Variants of a minibinder against a DUF3237 domain-containing protein

The target was a DUF3237 domain-containing protein.

Target sequence: MSYEKIFEYDLEITSVIEYGASMEAVLAGRQSVPLHGAQFDVALAGSIKGRMTGTIRGIDYMRVRADGRRELDLRATIETEDGSRIAFSADGVGTPRDGEPIVDLAVKIDLTTAAAGYAWINARPAWGAGYANLATGKIHIDAYLH

Starting binder sequence: GPRFTPEEADALAALFIRIVRNGTGRLRREAARSAAEALLSPDPPDAFYRRAKDFLEEGGGVDREIYRVVRRAFRRARPDVPVREAYR

In silico complex, binder last:
């Protein structure tokens, strides 16, 4: 069995909890990252389409390391149009583009549900590639089953 | 077999290599394993060879064991292609 694009999702930042460092200042490079790293709980909401269609809402427990690496840790719920709930987890990295308000995203996606119509998601992890536009607060990911 | 556009294949190959370079712990190891599996699959898209070769030649900033996972798969998949490796 080979690789397949299975869905894509679009998210918007709805709120941020900061833990003593400004997310805007840290990501803009105007504030250095603390030695212990910086934590930002980034609430996100949006839509998903493809082999599942519906809404997705959750929080990215994003950590920025002292060396500037952005570790992504999204925990979310997908509510499908047909009434199923799917637990969504995405772990990954964000890499800023020089001179642009764009962060390239690469994530491993784990999905879990007991809903019979979505048993195919439990077989293998999915992998996502996309970007965040920091000027608009919008995120896009295409996801592939491997 | 995989049914990707060239753009999708490049995006997936770049995704694995980005995680291998910039991830940590288990995530990095899983991405390296996925890249290795892609290289050893029947008729992998050219992007996987190109991105893996570039990675092996640049190599910096990664765990040597992770580097070796990709190297072993590349050498098995393309024993005829020379690579100027970042590590010996």
């Amino acid at each position: 069995m080979s690789y397949e694009k299975i869905f894509e999702y679009d998210l918007e930042i709805t709120s941020v909890i900061e833990y003593g460092a400004s997310m805007e200042a840290v990501l803009a490079g105007r504030q250095s990252v603390p030695l212990h790293g910086a934590q930002f709980d980034v609430a996100l909401a949006g839509s998903i389409k493809g082999r599942m269609t519906g809404t997705i809402r959750g929080i990215d427990y994003m950590r920025v390391r002292a060396d500037g690496r952005r570790e992504l840790d999204l925990r979310a719920t997908i509510e499908t149009e047909d009434g199923s709930r799917i637990a969504f987890s995405a772990d990954g990295v964000g890499t800023p583009r020089d001179g642009e308000p764009i962060v390239d995203l690469a994530v491993k996606i784990d999905l879990t549900t007991a809903a019979a119509g979505y048993a195919w998601i439990n077989a293998r992890p999915a992998w996502g590639a996309g970007y965040a536009n920091l000027a608009t607060g919008k995120i896009h990911i295409d996801a592939y089953l491997h | 077999g995989p049914r990707f556009t060239p753009e999708e294949a490049d995006a997936l190959a770049a995704l694995f290599i980005r995680i291998v370079r910039n991830g940590t712990g288990r995530l990095r190891r899983e991405a390296a394993r996925s890249a290795a599996e892609a290289l050893l699959s029947p008729d992998p898209p050219d992007a996987f060879y190109r991105r893996a070769k570039d990675f092996l030649e640049e190599g910096g900033g990664v765990d040597r064991e992770i580097y070796r996972v990709v190297r072993r798969a590349f050498r098995r998949a393309r024993p005829d292609v020379p690579v100027r490796e970042a590590y010996r």

All structures and binding outcomes described here were predicted by computation, and none was measured.

The first candidate, A38Y, changed an alanine in binder helix 2 that rested against target Tyr3. Predicted binding was essentially unchanged, and the starting design remained the baseline. The tyrosine reached target Met1 and His146 as well as Tyr3, and binder Ser34 gained a hydrogen bond to His146, but binder Leu12 lost contact with Tyr3. These gains and losses may have cancelled out.

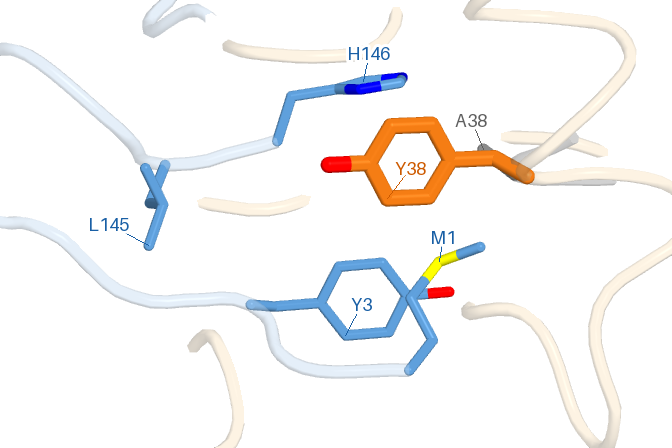
A38Y beside target Met1, Tyr3 and His146, with the old side chain in gray, the new one in orange and target residues in blue. Here and below, any dashes link polar atoms that lie close in one sampled model; the description keeps to bonds found in a majority of the models.

L27F replaced a helix 2 leucine that lay against target Asp91, Gly92 and Lys108. The edit was predicted to be severely damaging, and the binder could no longer be placed reliably on the target. A rigid aromatic ring may not fit where the leucine met the target's strands.

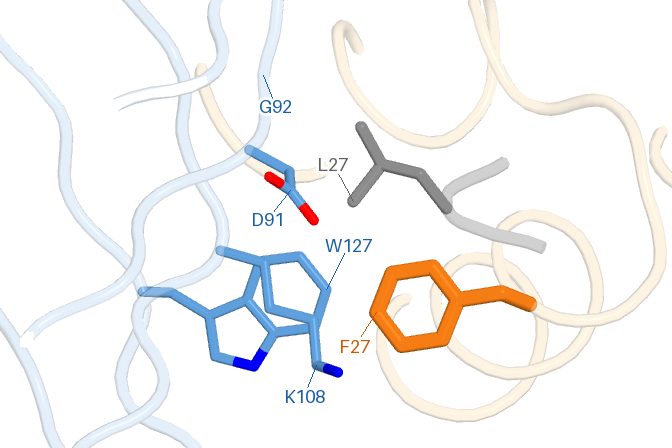
L27F laid onto the baseline pose, with target Asp91, Gly92, Lys108 and Trp127.

In helix 1, R18Q exchanged an arginine that touched target Asp104 and Ala106. This candidate was predicted to bind better and became the baseline. Gln18 packed against target Val93 and Ala106 and formed hydrogen bonds to Thr95 and the Asp104 backbone, while binder Asn22 also gained a hydrogen bond to Thr95. The shorter, neutral amide can both donate and accept hydrogen bonds, which probably suited these polar groups.

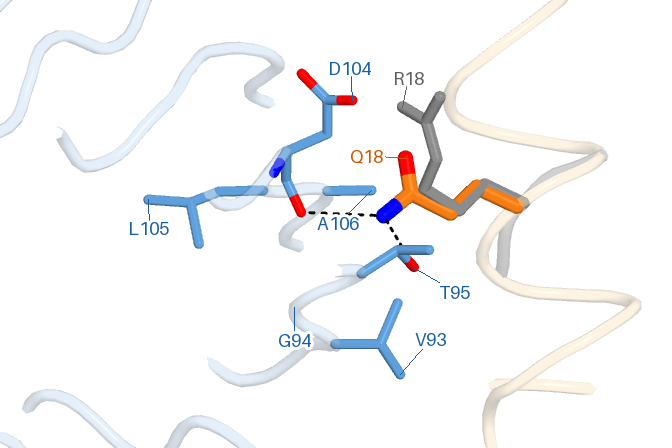
R18Q with target Val93, Thr95, Asp104 and Ala106.

F4L altered the binder's N-terminal loop, where the phenylalanine contacted target Tyr3, Glu4 and Tyr144. Predicted binding was greatly improved, making F4L+R18Q the baseline. Leucine kept the same partners. Binder Pro2 now met target Glu4, and binder Phe16 traded target His146 for Tyr3. The smaller side chain may have let the loop and neighboring helix settle more snugly.

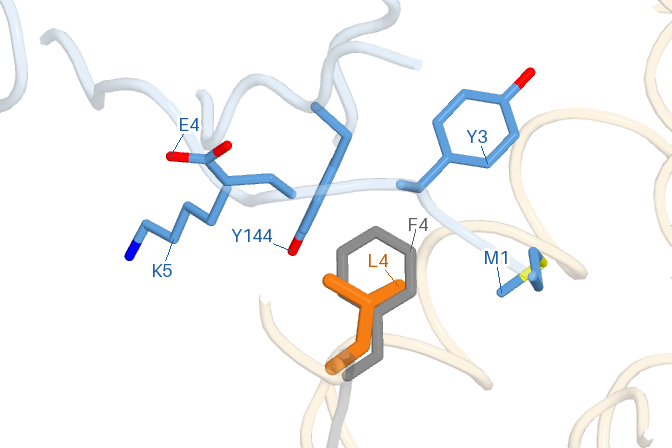
F4L with target Tyr3, Glu4 and Tyr144.

L27N put a small polar side chain in place of the leucine that, in this baseline, touched target Gly92 and Lys108. The candidate was far inferior by the score. Asn27 held no consistent contact with the target, and the binder shifted, gaining contacts further along helix 2 while its Pro2 and Leu4 left target Glu4. Together with the phenylalanine result, this suggested a need for a nonpolar side chain of about leucine's size.

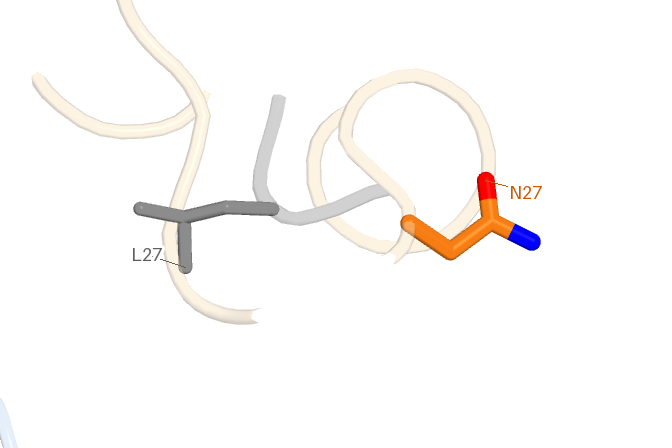
L27N with the old binder laid onto the new pose and no target residue close enough to draw.

Y87R changed a loop tyrosine near the binder's C-terminus that had no stable contact with the target. The edit was predicted to be neutral and was not kept. Arginine found no partner either, as expected for a position away from the interface, although binder Leu15 lost its contact with target Ala106.

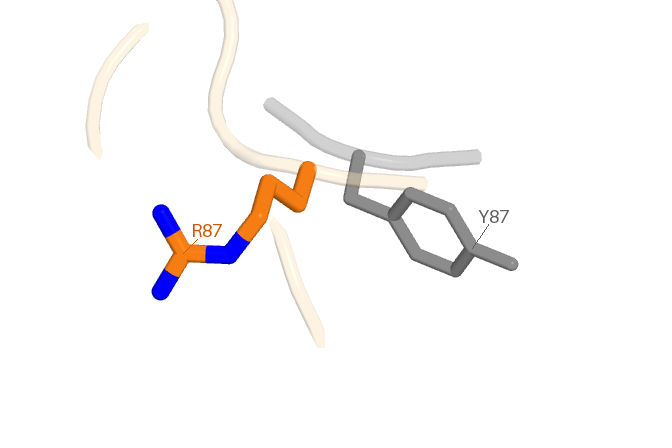
Y87R, with no target residue near enough to be shown.

A31L enlarged a helix 2 alanine that sat against target Trp127. Predicted binding was sharply reduced. Leu31 lay instead against target Asp91, Gly92 and Lys108, while binder Leu27 lost Gly92 and binder Asn22 lost its hydrogen bond to target Thr95. Other helix 2 residues picked up Trp127, but the added bulk appeared to have pushed the helix out of its earlier fit.

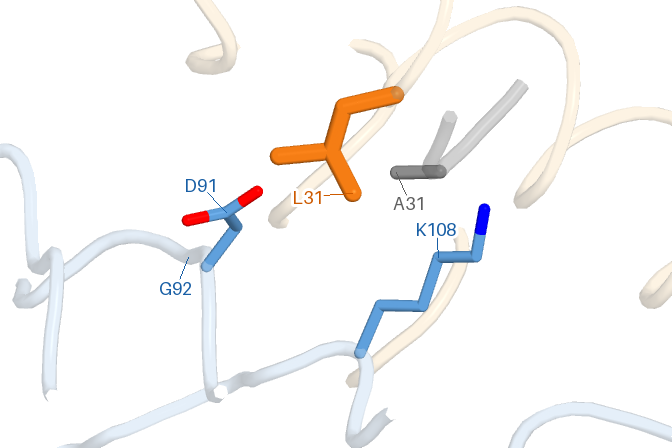
A31L with target Asp91, Gly92 and Lys108, the old binder laid onto the new pose.

Back in the N-terminal loop, P2V replaced the proline that leaned on target Glu4. This candidate was predicted to bind worse. Valine only grazed target Tyr3, and contacts from binder Leu15 to target Ala106 and from binder Glu30 to target Trp127 disappeared. The branched side chain may have changed how the loop sat, with effects further along the interface.

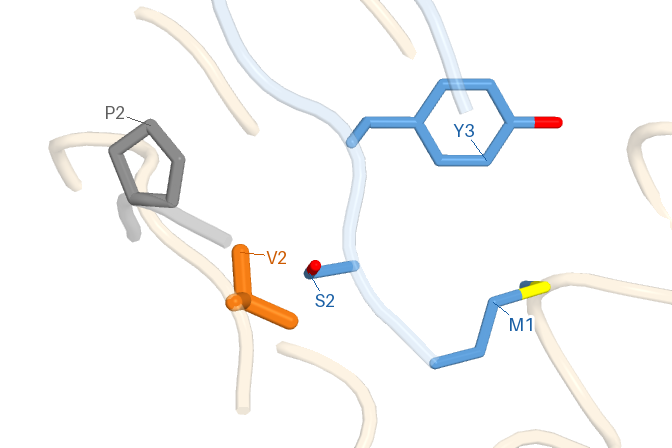
P2V with target Met1, Ser2 and Tyr3, the old binder laid onto the new pose.

F16L removed a helix 1 aromatic ring that spanned target Tyr3 and Trp127. The edit was predicted to be strongly deleterious. Leu16 retained only Trp127, and a new hydrogen bond from binder Ser34 to target Tyr3 did not make up the difference. Phenylalanine's reach and flat face were probably needed to engage both aromatic residues.

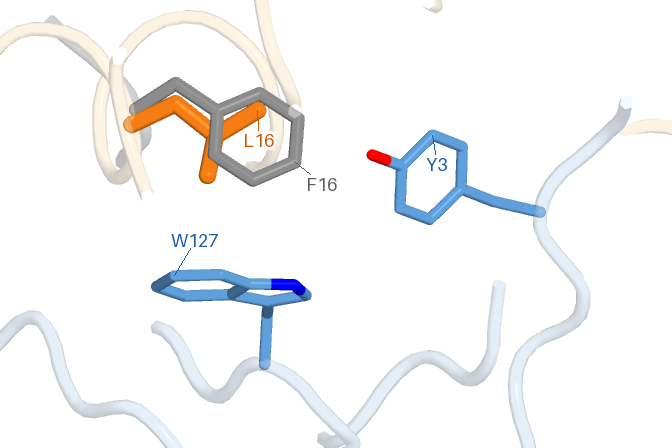
F16L with target Tyr3 and Trp127.

P2D introduced an acidic residue at the loop proline that contacted target Glu4. It was predicted to be tolerated, and the baseline stayed as it was. Asp2 made only glancing contact with target Tyr3 and Glu4. Since aspartate also gave up the proline's packing, that loss alone could not explain the valine result.

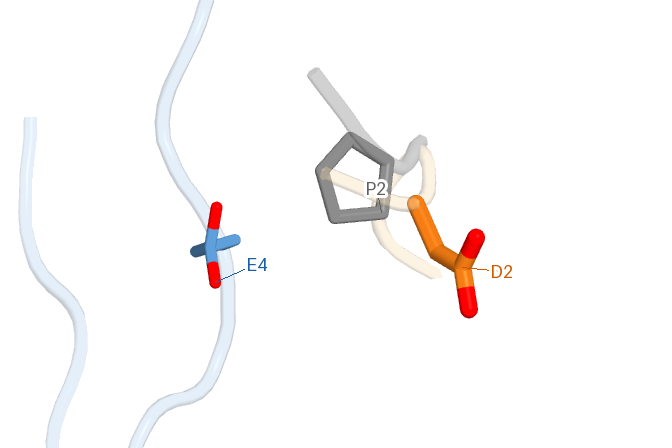
P2D beside target Glu4.

With A31R, a long, charged side chain replaced the helix 2 alanine facing target Trp127. The candidate was predicted to bind far worse, and no dependable bound arrangement emerged. As with leucine, lack of room was the likely cause, and the positive charge of nearby target Lys108 may have added to the difficulty.

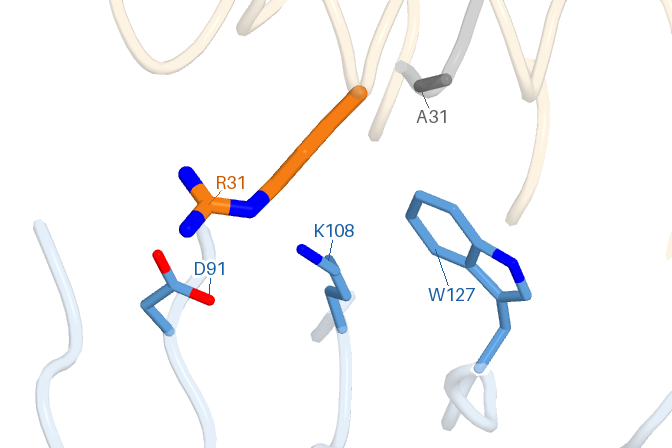
A31R laid onto the baseline pose, with target Asp91, Lys108 and Trp127.

E8L swapped a helix 1 glutamate lying against target Tyr144 for a hydrophobic residue. Predicted binding was greatly reduced. Leu8 still touched Tyr144, but binder Leu4 lost both that tyrosine and target Glu4. Binder Thr24 gained a hydrogen bond to target Glu71, which apparently did not compensate for the disturbed N-terminal loop.

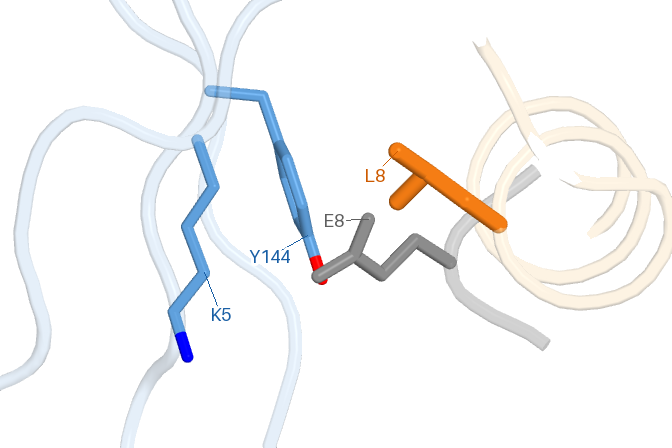
E8L with target Lys5 and Tyr144.

I19N changed a helix 1 isoleucine nestled among target Ala106, Val107 and Trp127. By the score, this candidate was far inferior. Asn19 formed a hydrogen bond to the Ala106 backbone but gave up the packing, and binder Gln18 lost its contact with target Val93 and its bond to the Asp104 backbone. Burying an amide costs it its water, and this hydrophobic patch probably offered too little in return.

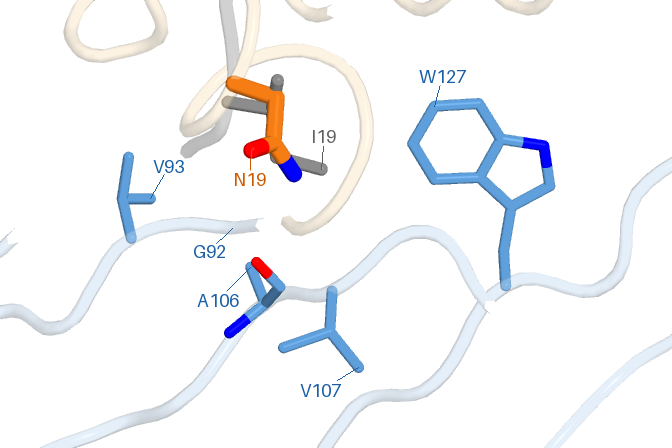
I19N with target Val93, Ala106, Val107 and Trp127.

E8Y placed an aromatic ring at the helix 1 glutamate that touched target Tyr144. The edit was predicted to be highly damaging. Tyr8 reached target Lys5 as well as Tyr144, yet binder Leu4 again lost target Glu4 and Tyr144, and binder Phe16 lost target Tyr3. Both replacements for Glu8 thus loosened Leu4, suggesting that glutamate helped the loop stay seated.

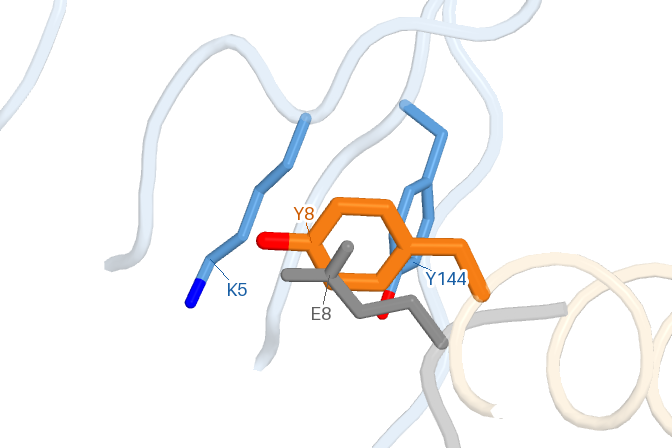
E8Y beside target Lys5 and Tyr144.

N22I replaced a helix 1 asparagine that contacted target Val93 and hydrogen-bonded to Thr95. Predicted binding was about the same, so the edit was not carried forward. Ile22 packed against target Arg69 and Val93, and its backbone formed a hydrogen bond to target Arg65. Binder Arg28 also ceased to sit near the like-charged Arg69. These changes may have offset the lost bond to Thr95.

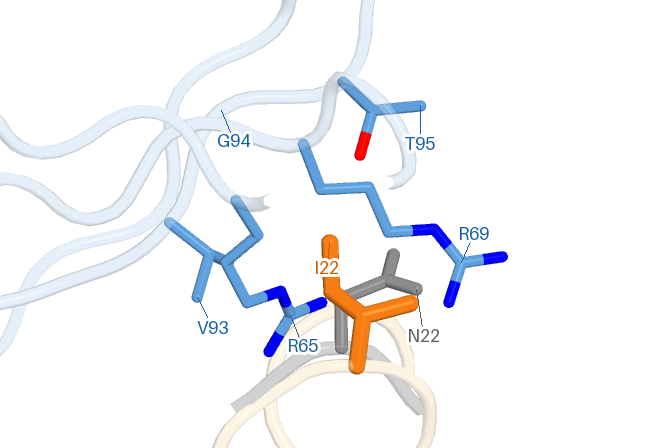
N22I with target Arg65, Arg69, Val93 and Thr95.

R21Q removed the charge from a helix 1 arginine with no regular partner on the target. The edit was predicted to be neutral, leaving the baseline in place. Glutamine likewise made no lasting contact, and a new hydrogen bond from binder Ser41 to the backbone of target Met1 brought no evident gain.

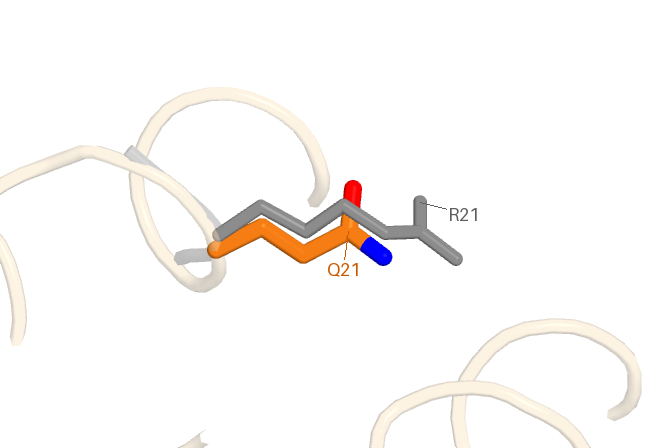
R21Q, with no target residue within drawing distance.

L15A trimmed a helix 1 leucine that covered target Ala106, Trp127, Gly128 and Ala129. The edit was predicted to be advantageous and joined the baseline. Ala15 touched only the target's Ala106 and Ala129, while binder Ser34 gained contact with target Trp127 and binder Ser41 left target Met1. A methyl group may have let the helices lie more comfortably against the strands, though the contacts alone did not establish this.

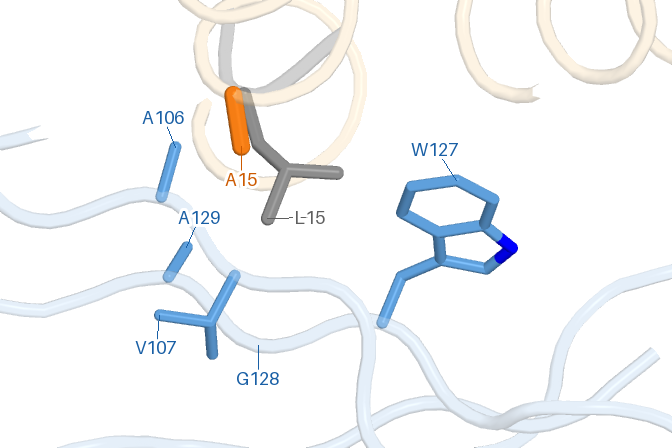
L15A with target Ala106, Trp127, Gly128 and Ala129.

The best design overall was F4L+L15A+R18Q, which had a confidently modelled interface and was predicted to bind far better than the starting design.

Final binder sequence: GPRLTPEEADALAAAFIQIVRNGTGRLRREAARSAAEALLSPDPPDAFYRRAKDFLEEGGGVDREIYRVVRRAFRRARPDVPVREAYR

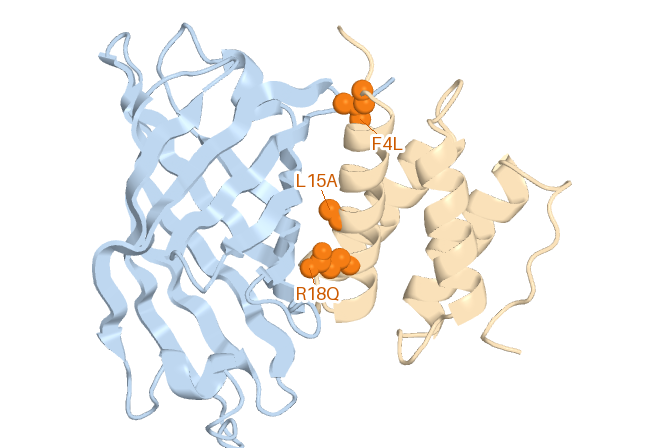
The whole final complex, with the target in pale blue, the binder in pale orange and the side chains of F4L+L15A+R18Q as orange spheres.

Against this target, the predictions favored nonpolar side chains closely matched in size to their sites. On the binder, these were Phe16 spanning target Tyr3 and Trp127, Ile19 on target Ala106, Val107 and Trp127, and Leu27 beside target Gly92 and Lys108. Leucine was preferred to phenylalanine at binder position 4, and alanine to the larger residues tried at positions 15 and 31. Among polar binder residues, the predictions favored Gln18, hydrogen-bonded to target Thr95 and the Asp104 backbone, and Glu8 beside target Tyr144.

Binder positions 21, 22, 38 and 87 tolerated the single replacement tried at each, and position 2 accepted aspartate but fared worse with valine. The changes to avoid, according to the predictions, were added bulk at position 31, asparagine at 19 or 27, phenylalanine at 27, loss of the ring at 16, and leucine or tyrosine at 8.